The target is an Fe-S cluster protein from Bacteria candidate phyla.

Target sequence: MTDEVMARAVSGPGSSTSRRGPLLYSDVIRERWRRPRFRGDLPGASAVAEDVNPLCGDRVRLMLALADDRVAGARFVGDSCAICTASADVVAELVVGRSRVEALTVDAADVLAVLQADIRPTRMRCVTLPLSVLAAALKGKR

Starting minibinder: MSEEEAIRELKEIVELFEEIIELYEMVIEDPGMSPEERYEMLMRVRRNLERNIRFFERFLRRLAQ

Computed backbone of the complex, before any changes:
Amino acid sequence: MTDEVMARAVSGPGSSTSRRGPLLYSDVIRERWRRPRFRGDLPGASAVAEDVNPLCGDRVRLMLALADDRVAGARFVGDSCAICTASADVVAELVVGRSRVEALTVDAADVLAVLQADIRPTRMRCVTLPLSVLAAALKGKR
Amino acid sequence: MSEEEAIRELKEIVELFEEIIELYEMVIEDPGMSPEERYEMLMRVRRNLERNIRFFERFLRRLAQ
């Protein structure tokens, strides 16, 4: 096996790892899209909301279990892009253990810090959609 | 629709289709994905593409007005 054959195998056709250019997604976004930690149903959730990004059609449903004014559990489902999926996973992670008031303080800067990514202005709604769903869930189900 | 609005929306549409390519390649290049997982992930990429096509179709209808 020559070095040229090995190099081609590593770089094979269809590789767009963006080794020569900027990546659309950070490693954190890619990992959370592939293996989200908080994706799934939450049976018996006491606060639930769902919304859709009207431009791209991303959909997020957030389910929270509230106990003693504290988020005891969180799950999400939806059909969304990698940024929005990763953002929803981060939002769910960040709110578990917080009171309702503390959960409402989670903002885009908090999410972006976890995602470790520069998000184009045209894609910022993908980051913020799960936050708007969070706010709706905490305000709408009393 | 003004020319400036149309150009801005077209740029956004192009970016959404570029994202599809990156998602597709991310799925293809992941060596740890089972065949079943890869199929599910490609179906998620396809749904994103369908949403982008619908967004572009709405844009075209607005131009035709």

Nothing here is measured in a lab: every structure and every outcome is a computed prediction.

## Round 1

The binder receives phenylalanine in place of Leu23, histidine in place of Asp30 and glutamate in place of Arg58, and underperforms in silico. In the parent sequence, the best design so far, Leu23 rests against the target's Tyr25, Asp30 forms a salt bridge with its Arg34, and Arg58 hydrogen-bonds to its Leu55 backbone. The variant cannot be placed reliably, so its contacts are unknown and no single change can be blamed.

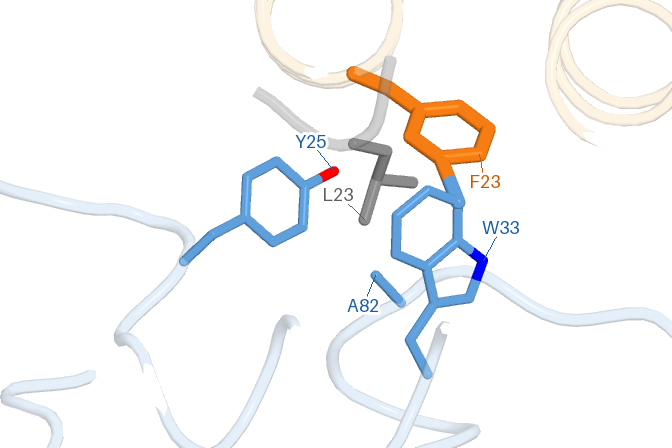
Phenylalanine in place of binder Leu23 near target Tyr25, Trp33 and Ala82, with the old side chain gray, the new one orange and target residues blue. Only one of the repeated predictions is pictured each time, with dashes for its possible hydrogen bonds; only those that persist from model to model count as bonds in the text.

## Round 2

Tyrosine in place of Glu15, aspartate in place of Met41 and glutamate in place of Arg44 are together disfavored by the calculation. Glu15, in the binder's first helix, hydrogen-bonds to target Thr122, while Met41 and Arg44, in the second, lie against target Trp33. The variant's position is uncertain, but acids are plausibly poor neighbors for that aromatic ring.

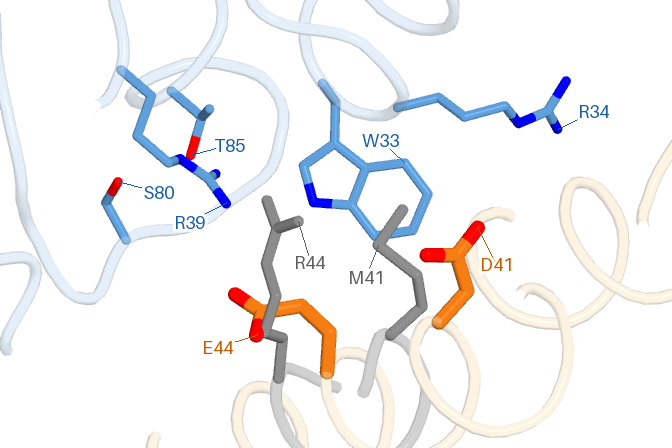
Glutamate in place of binder Arg44 and aspartate in place of Met41, with target Trp33, Arg34 and Arg39.

## Round 3

Leucine in place of Met26 with tyrosine in place of Arg44 is predicted to weaken binding. Met26 normally touches target Arg30 and Trp33, and Arg44 hydrogen-bonds to the Trp33 backbone. No dependable arrangement emerges, though the result suggests that the bond may matter more than Arg44's proximity to the like-charged target Arg39.

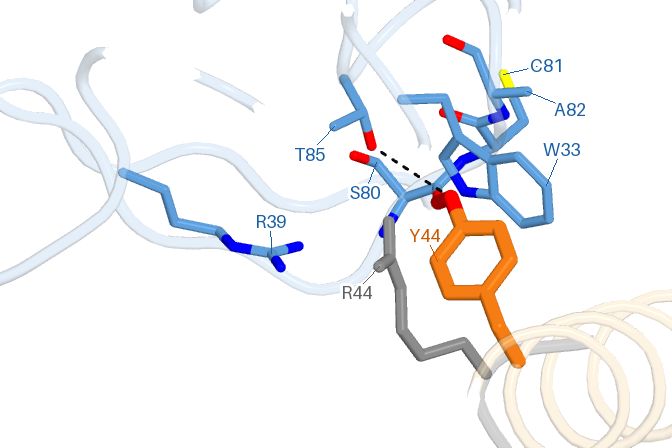
Tyrosine in place of binder Arg44, with target Trp33, Arg39 and Ser80.

## Round 4

With aspartate in place of Leu16 and arginine in place of Glu19, the design underperforms in silico. Leu16 only grazes target Arg123, but Glu19 forms a salt bridge with it and hydrogen-bonds to target Tyr25. Reversing that charge could turn attraction into repulsion, although the modelled complex is too uncertain to show it.

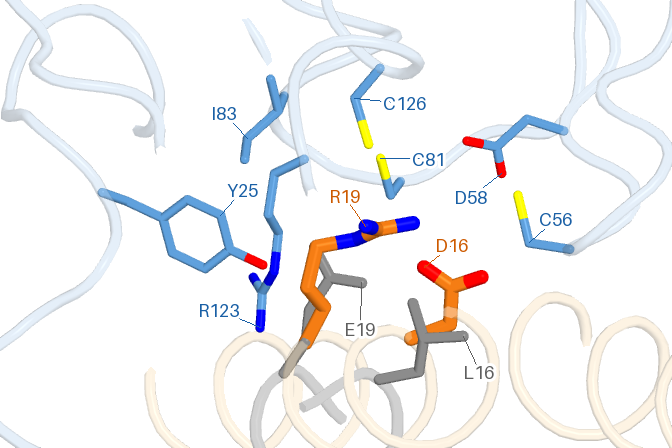
Arginine in place of binder Glu19 and aspartate in place of Leu16, with target Tyr25, Asp58 and Arg123.

## Round 5

The calculation disfavors valine in place of Glu19, asparagine in place of Arg47 and phenylalanine in place of Arg51, made together. Each removes a salt-bridging charge: Glu19 pairs with target Arg123, Arg47 with target Asp79, and Arg51 with target Asp58 and Asp79, both on strands. Neutral side chains cannot supply these pairings, which may be why the variant finds no convincing fit.

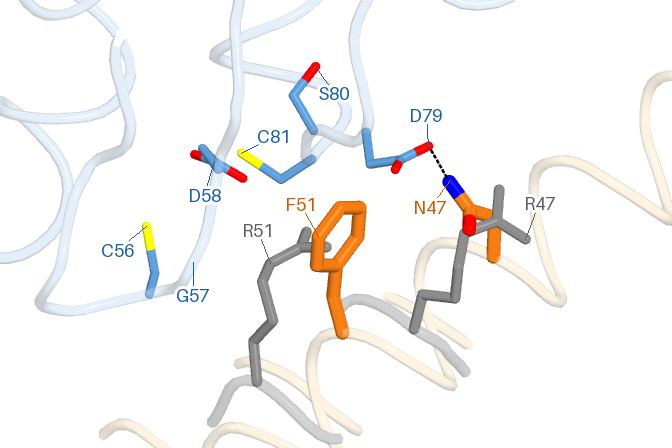
Phenylalanine in place of binder Arg51 and asparagine in place of Arg47, with target Asp58, Asp79 and Ser80.

## Round 6

Arginine in place of Glu19, now alone, is predicted to weaken binding greatly. The placement is again unreliable, but this time one change is responsible. The likely cause is the loss of an acid that both accepts a hydrogen bond from target Tyr25 and balances target Arg123.

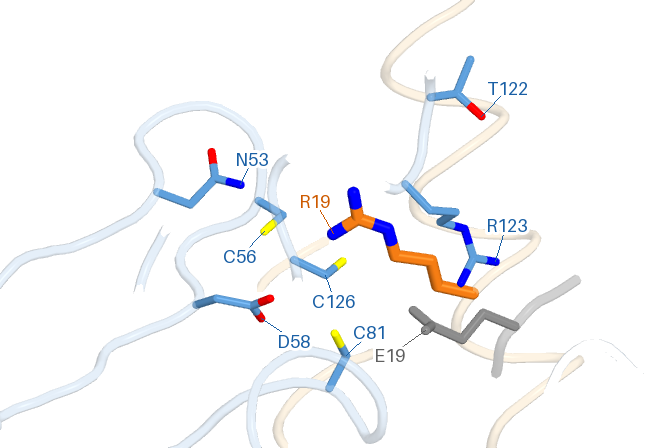
Arginine in place of binder Glu19, with target Cys56, Asp58 and Arg123.

## Round 7

A variant with valine in place of Met41, leucine in place of Arg44 and tryptophan in place of Arg58 underperforms badly in silico. Its contacts cannot be trusted. Valine has less reach than methionine toward target Trp33 and Arg34, leucine's side chain cannot hydrogen-bond, and rigid tryptophan may miss the target's Leu55 backbone. Any of these could contribute.

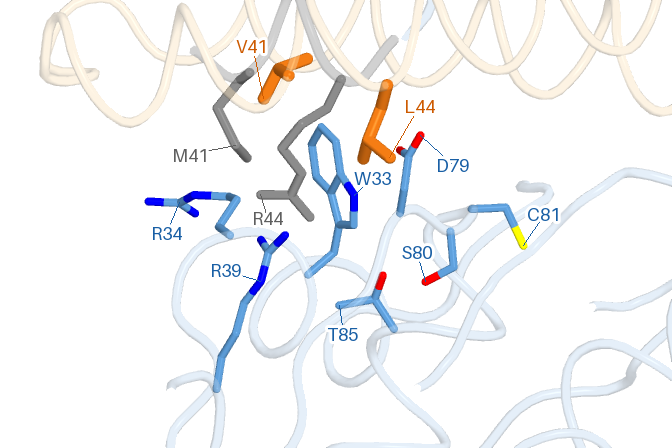
Leucine in place of binder Arg44 and valine in place of Met41, overlaid on the parent's pose near target Trp33, Arg34 and Arg39.

## Round 8

Lysine in place of Glu19, valine in place of Arg44 and serine in place of Arg51 are strongly disfavored by the calculation. No credible complex results. Lysine repeats the charge reversal of round 6, while the short replacements probably forfeit the arginines' bonds to the target's Trp33 backbone, Asp58 and Asp79.

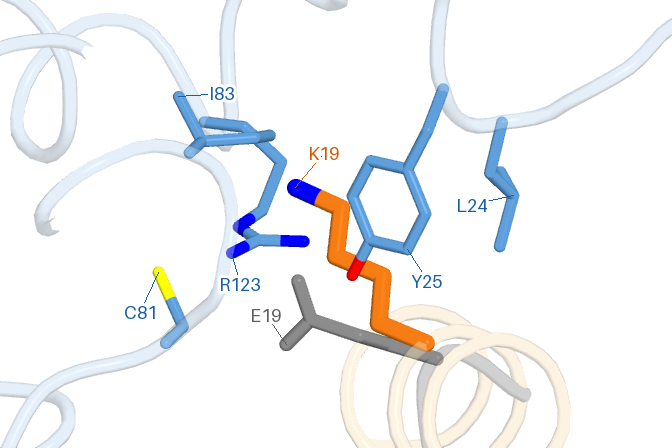
Lysine in place of binder Glu19, overlaid on the parent's pose near target Tyr25 and Arg123.

## Round 9

Leucine in place of Phe55 leaves predicted binding about the same. The binder's phenylalanine leans on target Leu55, whereas the new leucine meets the neighboring Cys56 in that loop. One hydrophobic contact seems to substitute for another, and the parent sequence stays.

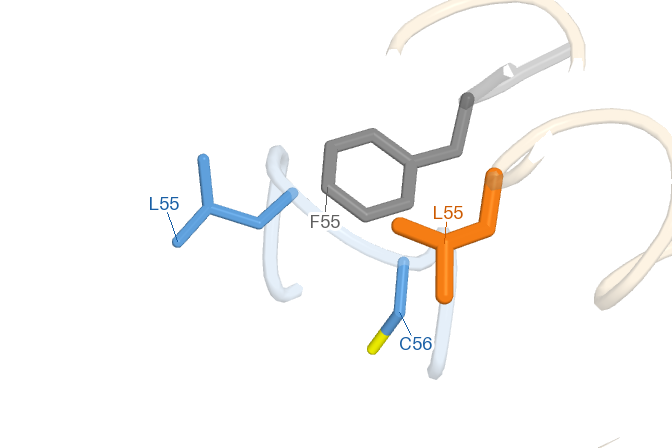
Leucine in place of binder Phe55, with target Leu55 and Cys56.

## Round 10

The calculation is essentially indifferent to asparagine in place of Glu25. Neither side chain makes a lasting contact with the target from this spot on the first helix. A salt bridge appears between binder Glu29 and target Arg20, but brings no clear advantage, and the change is not kept.

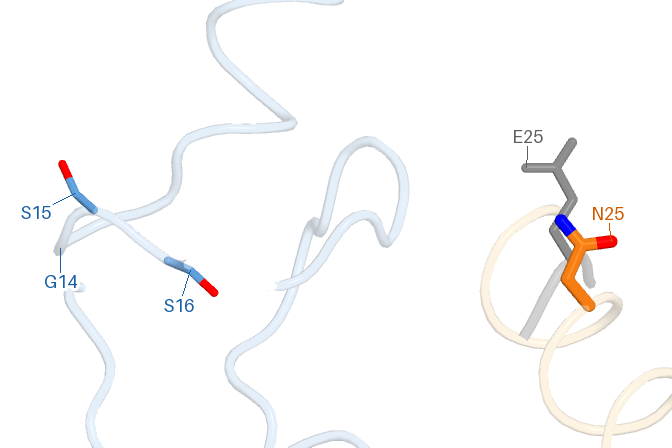
Asparagine in place of binder Glu25, with target Gly14, Ser15 and Ser16.

## Round 11

With isoleucine in place of Val45, the design outperforms the parent sequence in silico. Both residues sit against target Trp33, and isoleucine's extra carbon probably fills the space beside the ring more snugly. Elsewhere, binder Glu37 gains a salt bridge with target Arg34, while binder Val27 and Asp30 lose close contact with Trp33 and Arg34, respectively. This variant becomes the parent sequence.

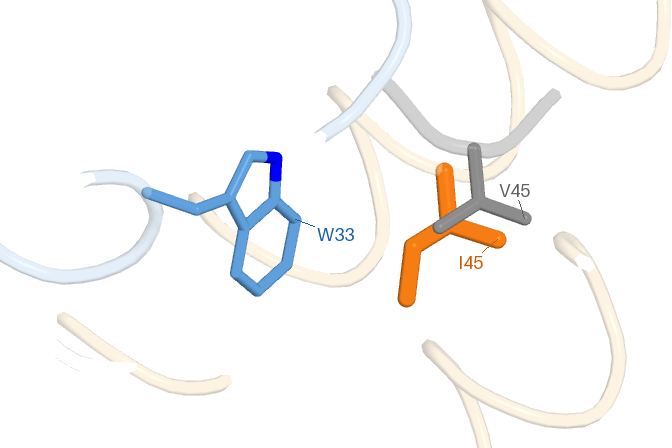
Isoleucine in place of binder Val45, with target Trp33.

## Round 12

Tryptophan in place of Arg44, tyrosine in place of Asn48 and histidine in place of Arg51 are predicted to weaken binding sharply. Asn48 only brushes target Ser80 and Cys81, but the arginines bond to the target's Trp33 backbone and Asp58. Aromatic rings along this helix face may crowd the interface while sacrificing those bonds, though the variant's position is unresolved.

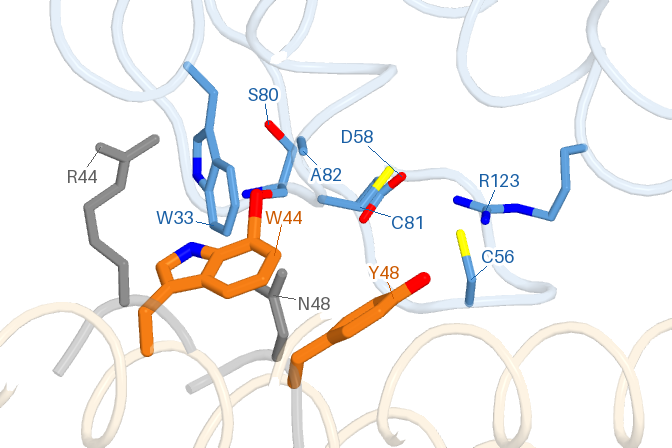
Tryptophan in place of binder Arg44 and tyrosine in place of Asn48, with target Trp33, Ser80 and Cys81.

## Round 13

Arginine in place of Glu25 is disfavored by the calculation, although neither residue steadily touches the target. Nearby, binder Glu19 and Glu22 lose hydrogen bonds to the backbone of target Ala82 and Leu24, respectively, while binder Arg51 gains one to that of target Asp79. These mixed shifts do not clearly explain the result.

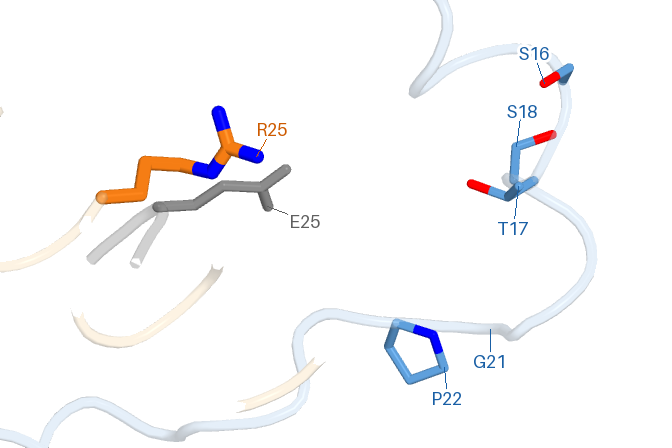
Arginine in place of binder Glu25, with target Ser16, Thr17 and Ser18.

## Round 14

Phenylalanine in place of both Glu19 and Glu22, with tyrosine in place of Met33, underperforms by a wide margin in silico. The glutamates hydrogen-bond to the target's loop at Leu24 and Tyr25, and Met33 touches target Arg34. The variant has no trustworthy placement, but phenylalanine can reproduce neither those hydrogen bonds nor Glu19's salt bridge with target Arg123.

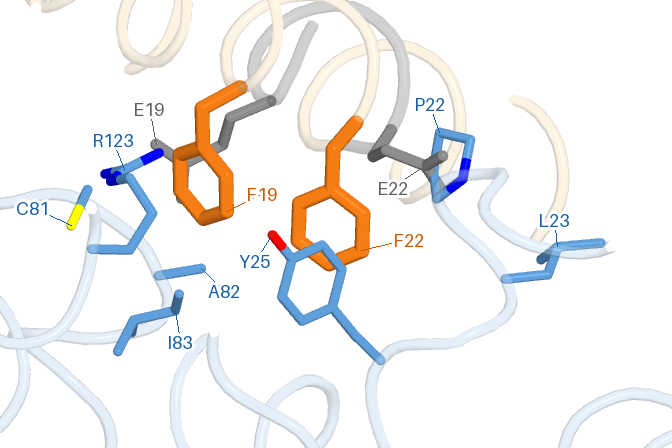
Phenylalanine in place of binder Glu19 and Glu22, with target Tyr25, Ala82 and Arg123.

## Round 15

Arginine in place of Leu16 with isoleucine in place of Met33 is predicted to strengthen binding greatly. Where leucine only skims target Cys56 and Arg123, arginine lies against both and forms a salt bridge with target Asp58. Binder Glu15 now pairs with Arg123, perhaps easing the like-charge repulsion, but loses its hydrogen bond to target Thr122.

In the binder's loop, Ile33 gives up methionine's contact with target Arg34 and only grazes target Arg35. Arg16 therefore looks the likelier contributor, though it is not tested alone. Both changes enter the parent sequence.

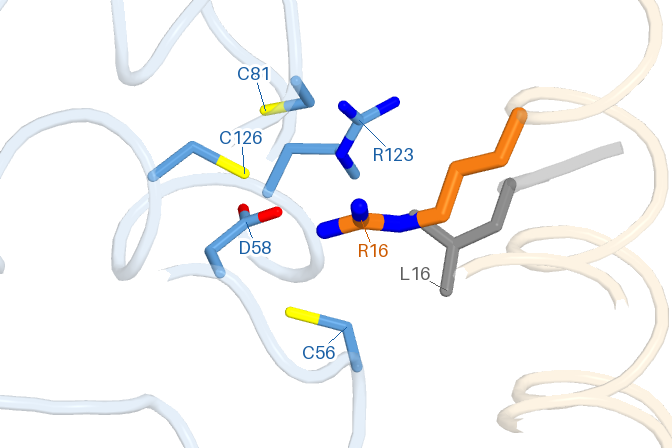
Arginine in place of binder Leu16, with target Cys56, Asp58 and Arg123.

## Round 16

The calculation disfavors lysine in place of Glu37 combined with asparagine in place of Arg47. Glu37's salt bridge with target Arg35 disappears, leaving lysine in marginal contact with target Arg34. Asn47 still touches target Asp79 but has no charge to pair with it. Lost charge complementarity at either site could explain the drop.

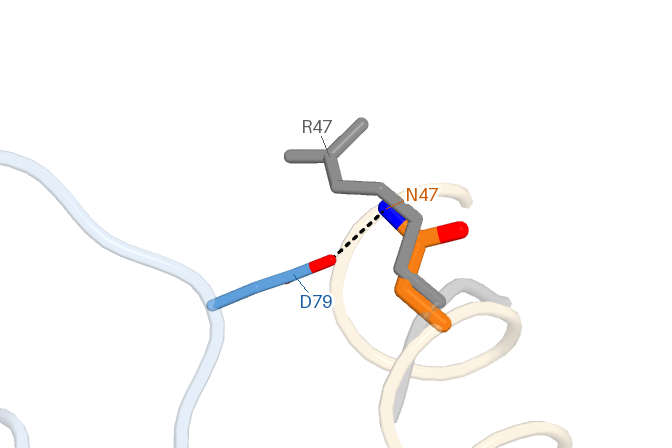
Asparagine in place of binder Arg47, with target Asp79.

## Round 17

Isoleucine in place of Glu9, tryptophan in place of Met26 and glycine in place of Asn48 are together favored by the calculation. Ile9 reaches target Leu55, where glutamate had no stable partner. Trp26 keeps methionine's contacts with target Arg30 and Trp33 and extends to Arg34, a stretch of helix that should suit a broad aromatic ring. Gly48 gives up only faint contacts.

Added hydrophobic surface may explain the gain, but the credit cannot be divided. All three changes are carried forward.

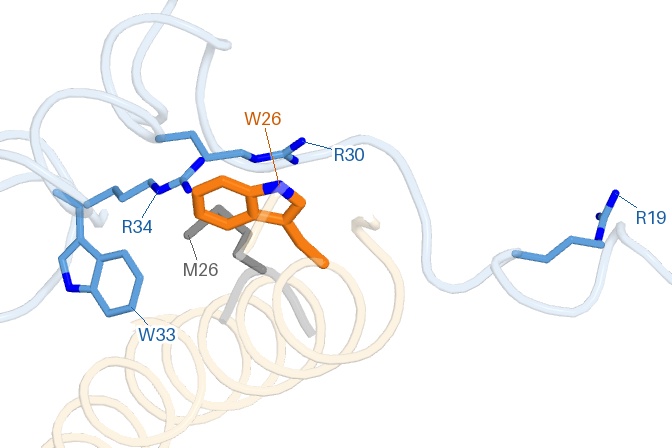
Tryptophan in place of binder Met26, with target Arg30, Trp33 and Arg34.

## Round 18

With asparagine in place of Glu15, serine in place of Glu22 and phenylalanine in place of Arg51, the design underperforms severely in silico. Asn15 hydrogen-bonds to target Arg120 and Thr122 but loses the Arg120 salt bridge, and Ser22 no longer reaches target Tyr25. Phe51 retains contact only with target Gly57, losing arginine's pairing with target Asp58 and Asp79. Binder Arg58 also lets go of target Leu55, so the damage appears widespread.

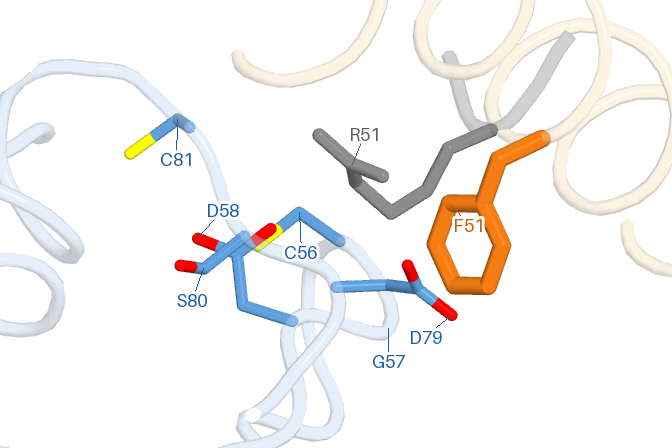
Phenylalanine in place of binder Arg51, with target Gly57, Asp58 and Asp79.

## What the target wants

The best design comes from round 17. It carries Ile9, Arg16, Trp26, Ile33, Ile45 and Gly48, has a confidently modelled interface, and far outperforms the starting binder in silico.

Final sequence: MSEEEAIRILKEIVERFEEIIELYEWVIEDPGISPEERYEMLMRIRRGLERNIRFFERFLRRLAQ

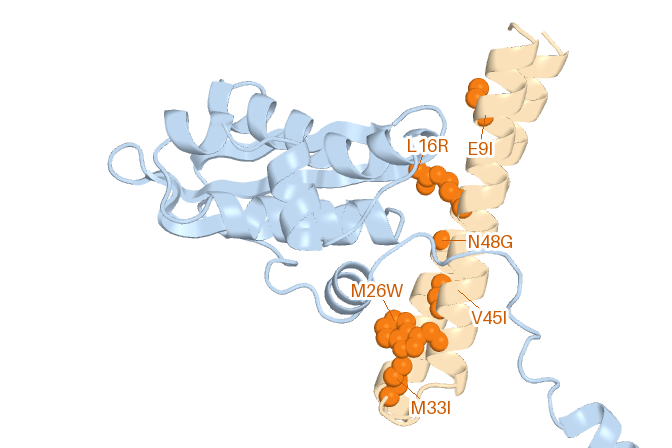
The whole final complex, with the target pale blue, the binder pale orange and side chains that differ from the start as orange spheres.

The predictions favor matching the target's charges. Glutamate at binder position 19, facing target Tyr25 and Arg123, has the most direct support. Binder Glu15 and Glu37 complement target Arg120 and the Arg34–Arg35 pair, while binder Arg16 and Arg51 meet target Asp58, with Arg51 also reaching Asp79. Arginines at binder positions 44 and 58 hydrogen-bond to the target's backbone. Most of this evidence comes from combined changes.

The predictions also favor hydrophobic cover around target Trp33, from binder Trp26, Met41 and especially Ile45, whose benefit is seen on its own. At the target's Leu55–Cys56 loop, binder Ile9 adds a nonpolar contact, and position 55 accepts phenylalanine or leucine.

The changes to avoid, by these calculations, are arginine at binder position 25 and replacements of binder Glu19, Arg44 or Arg51: every variant that alters one of those three is disfavored.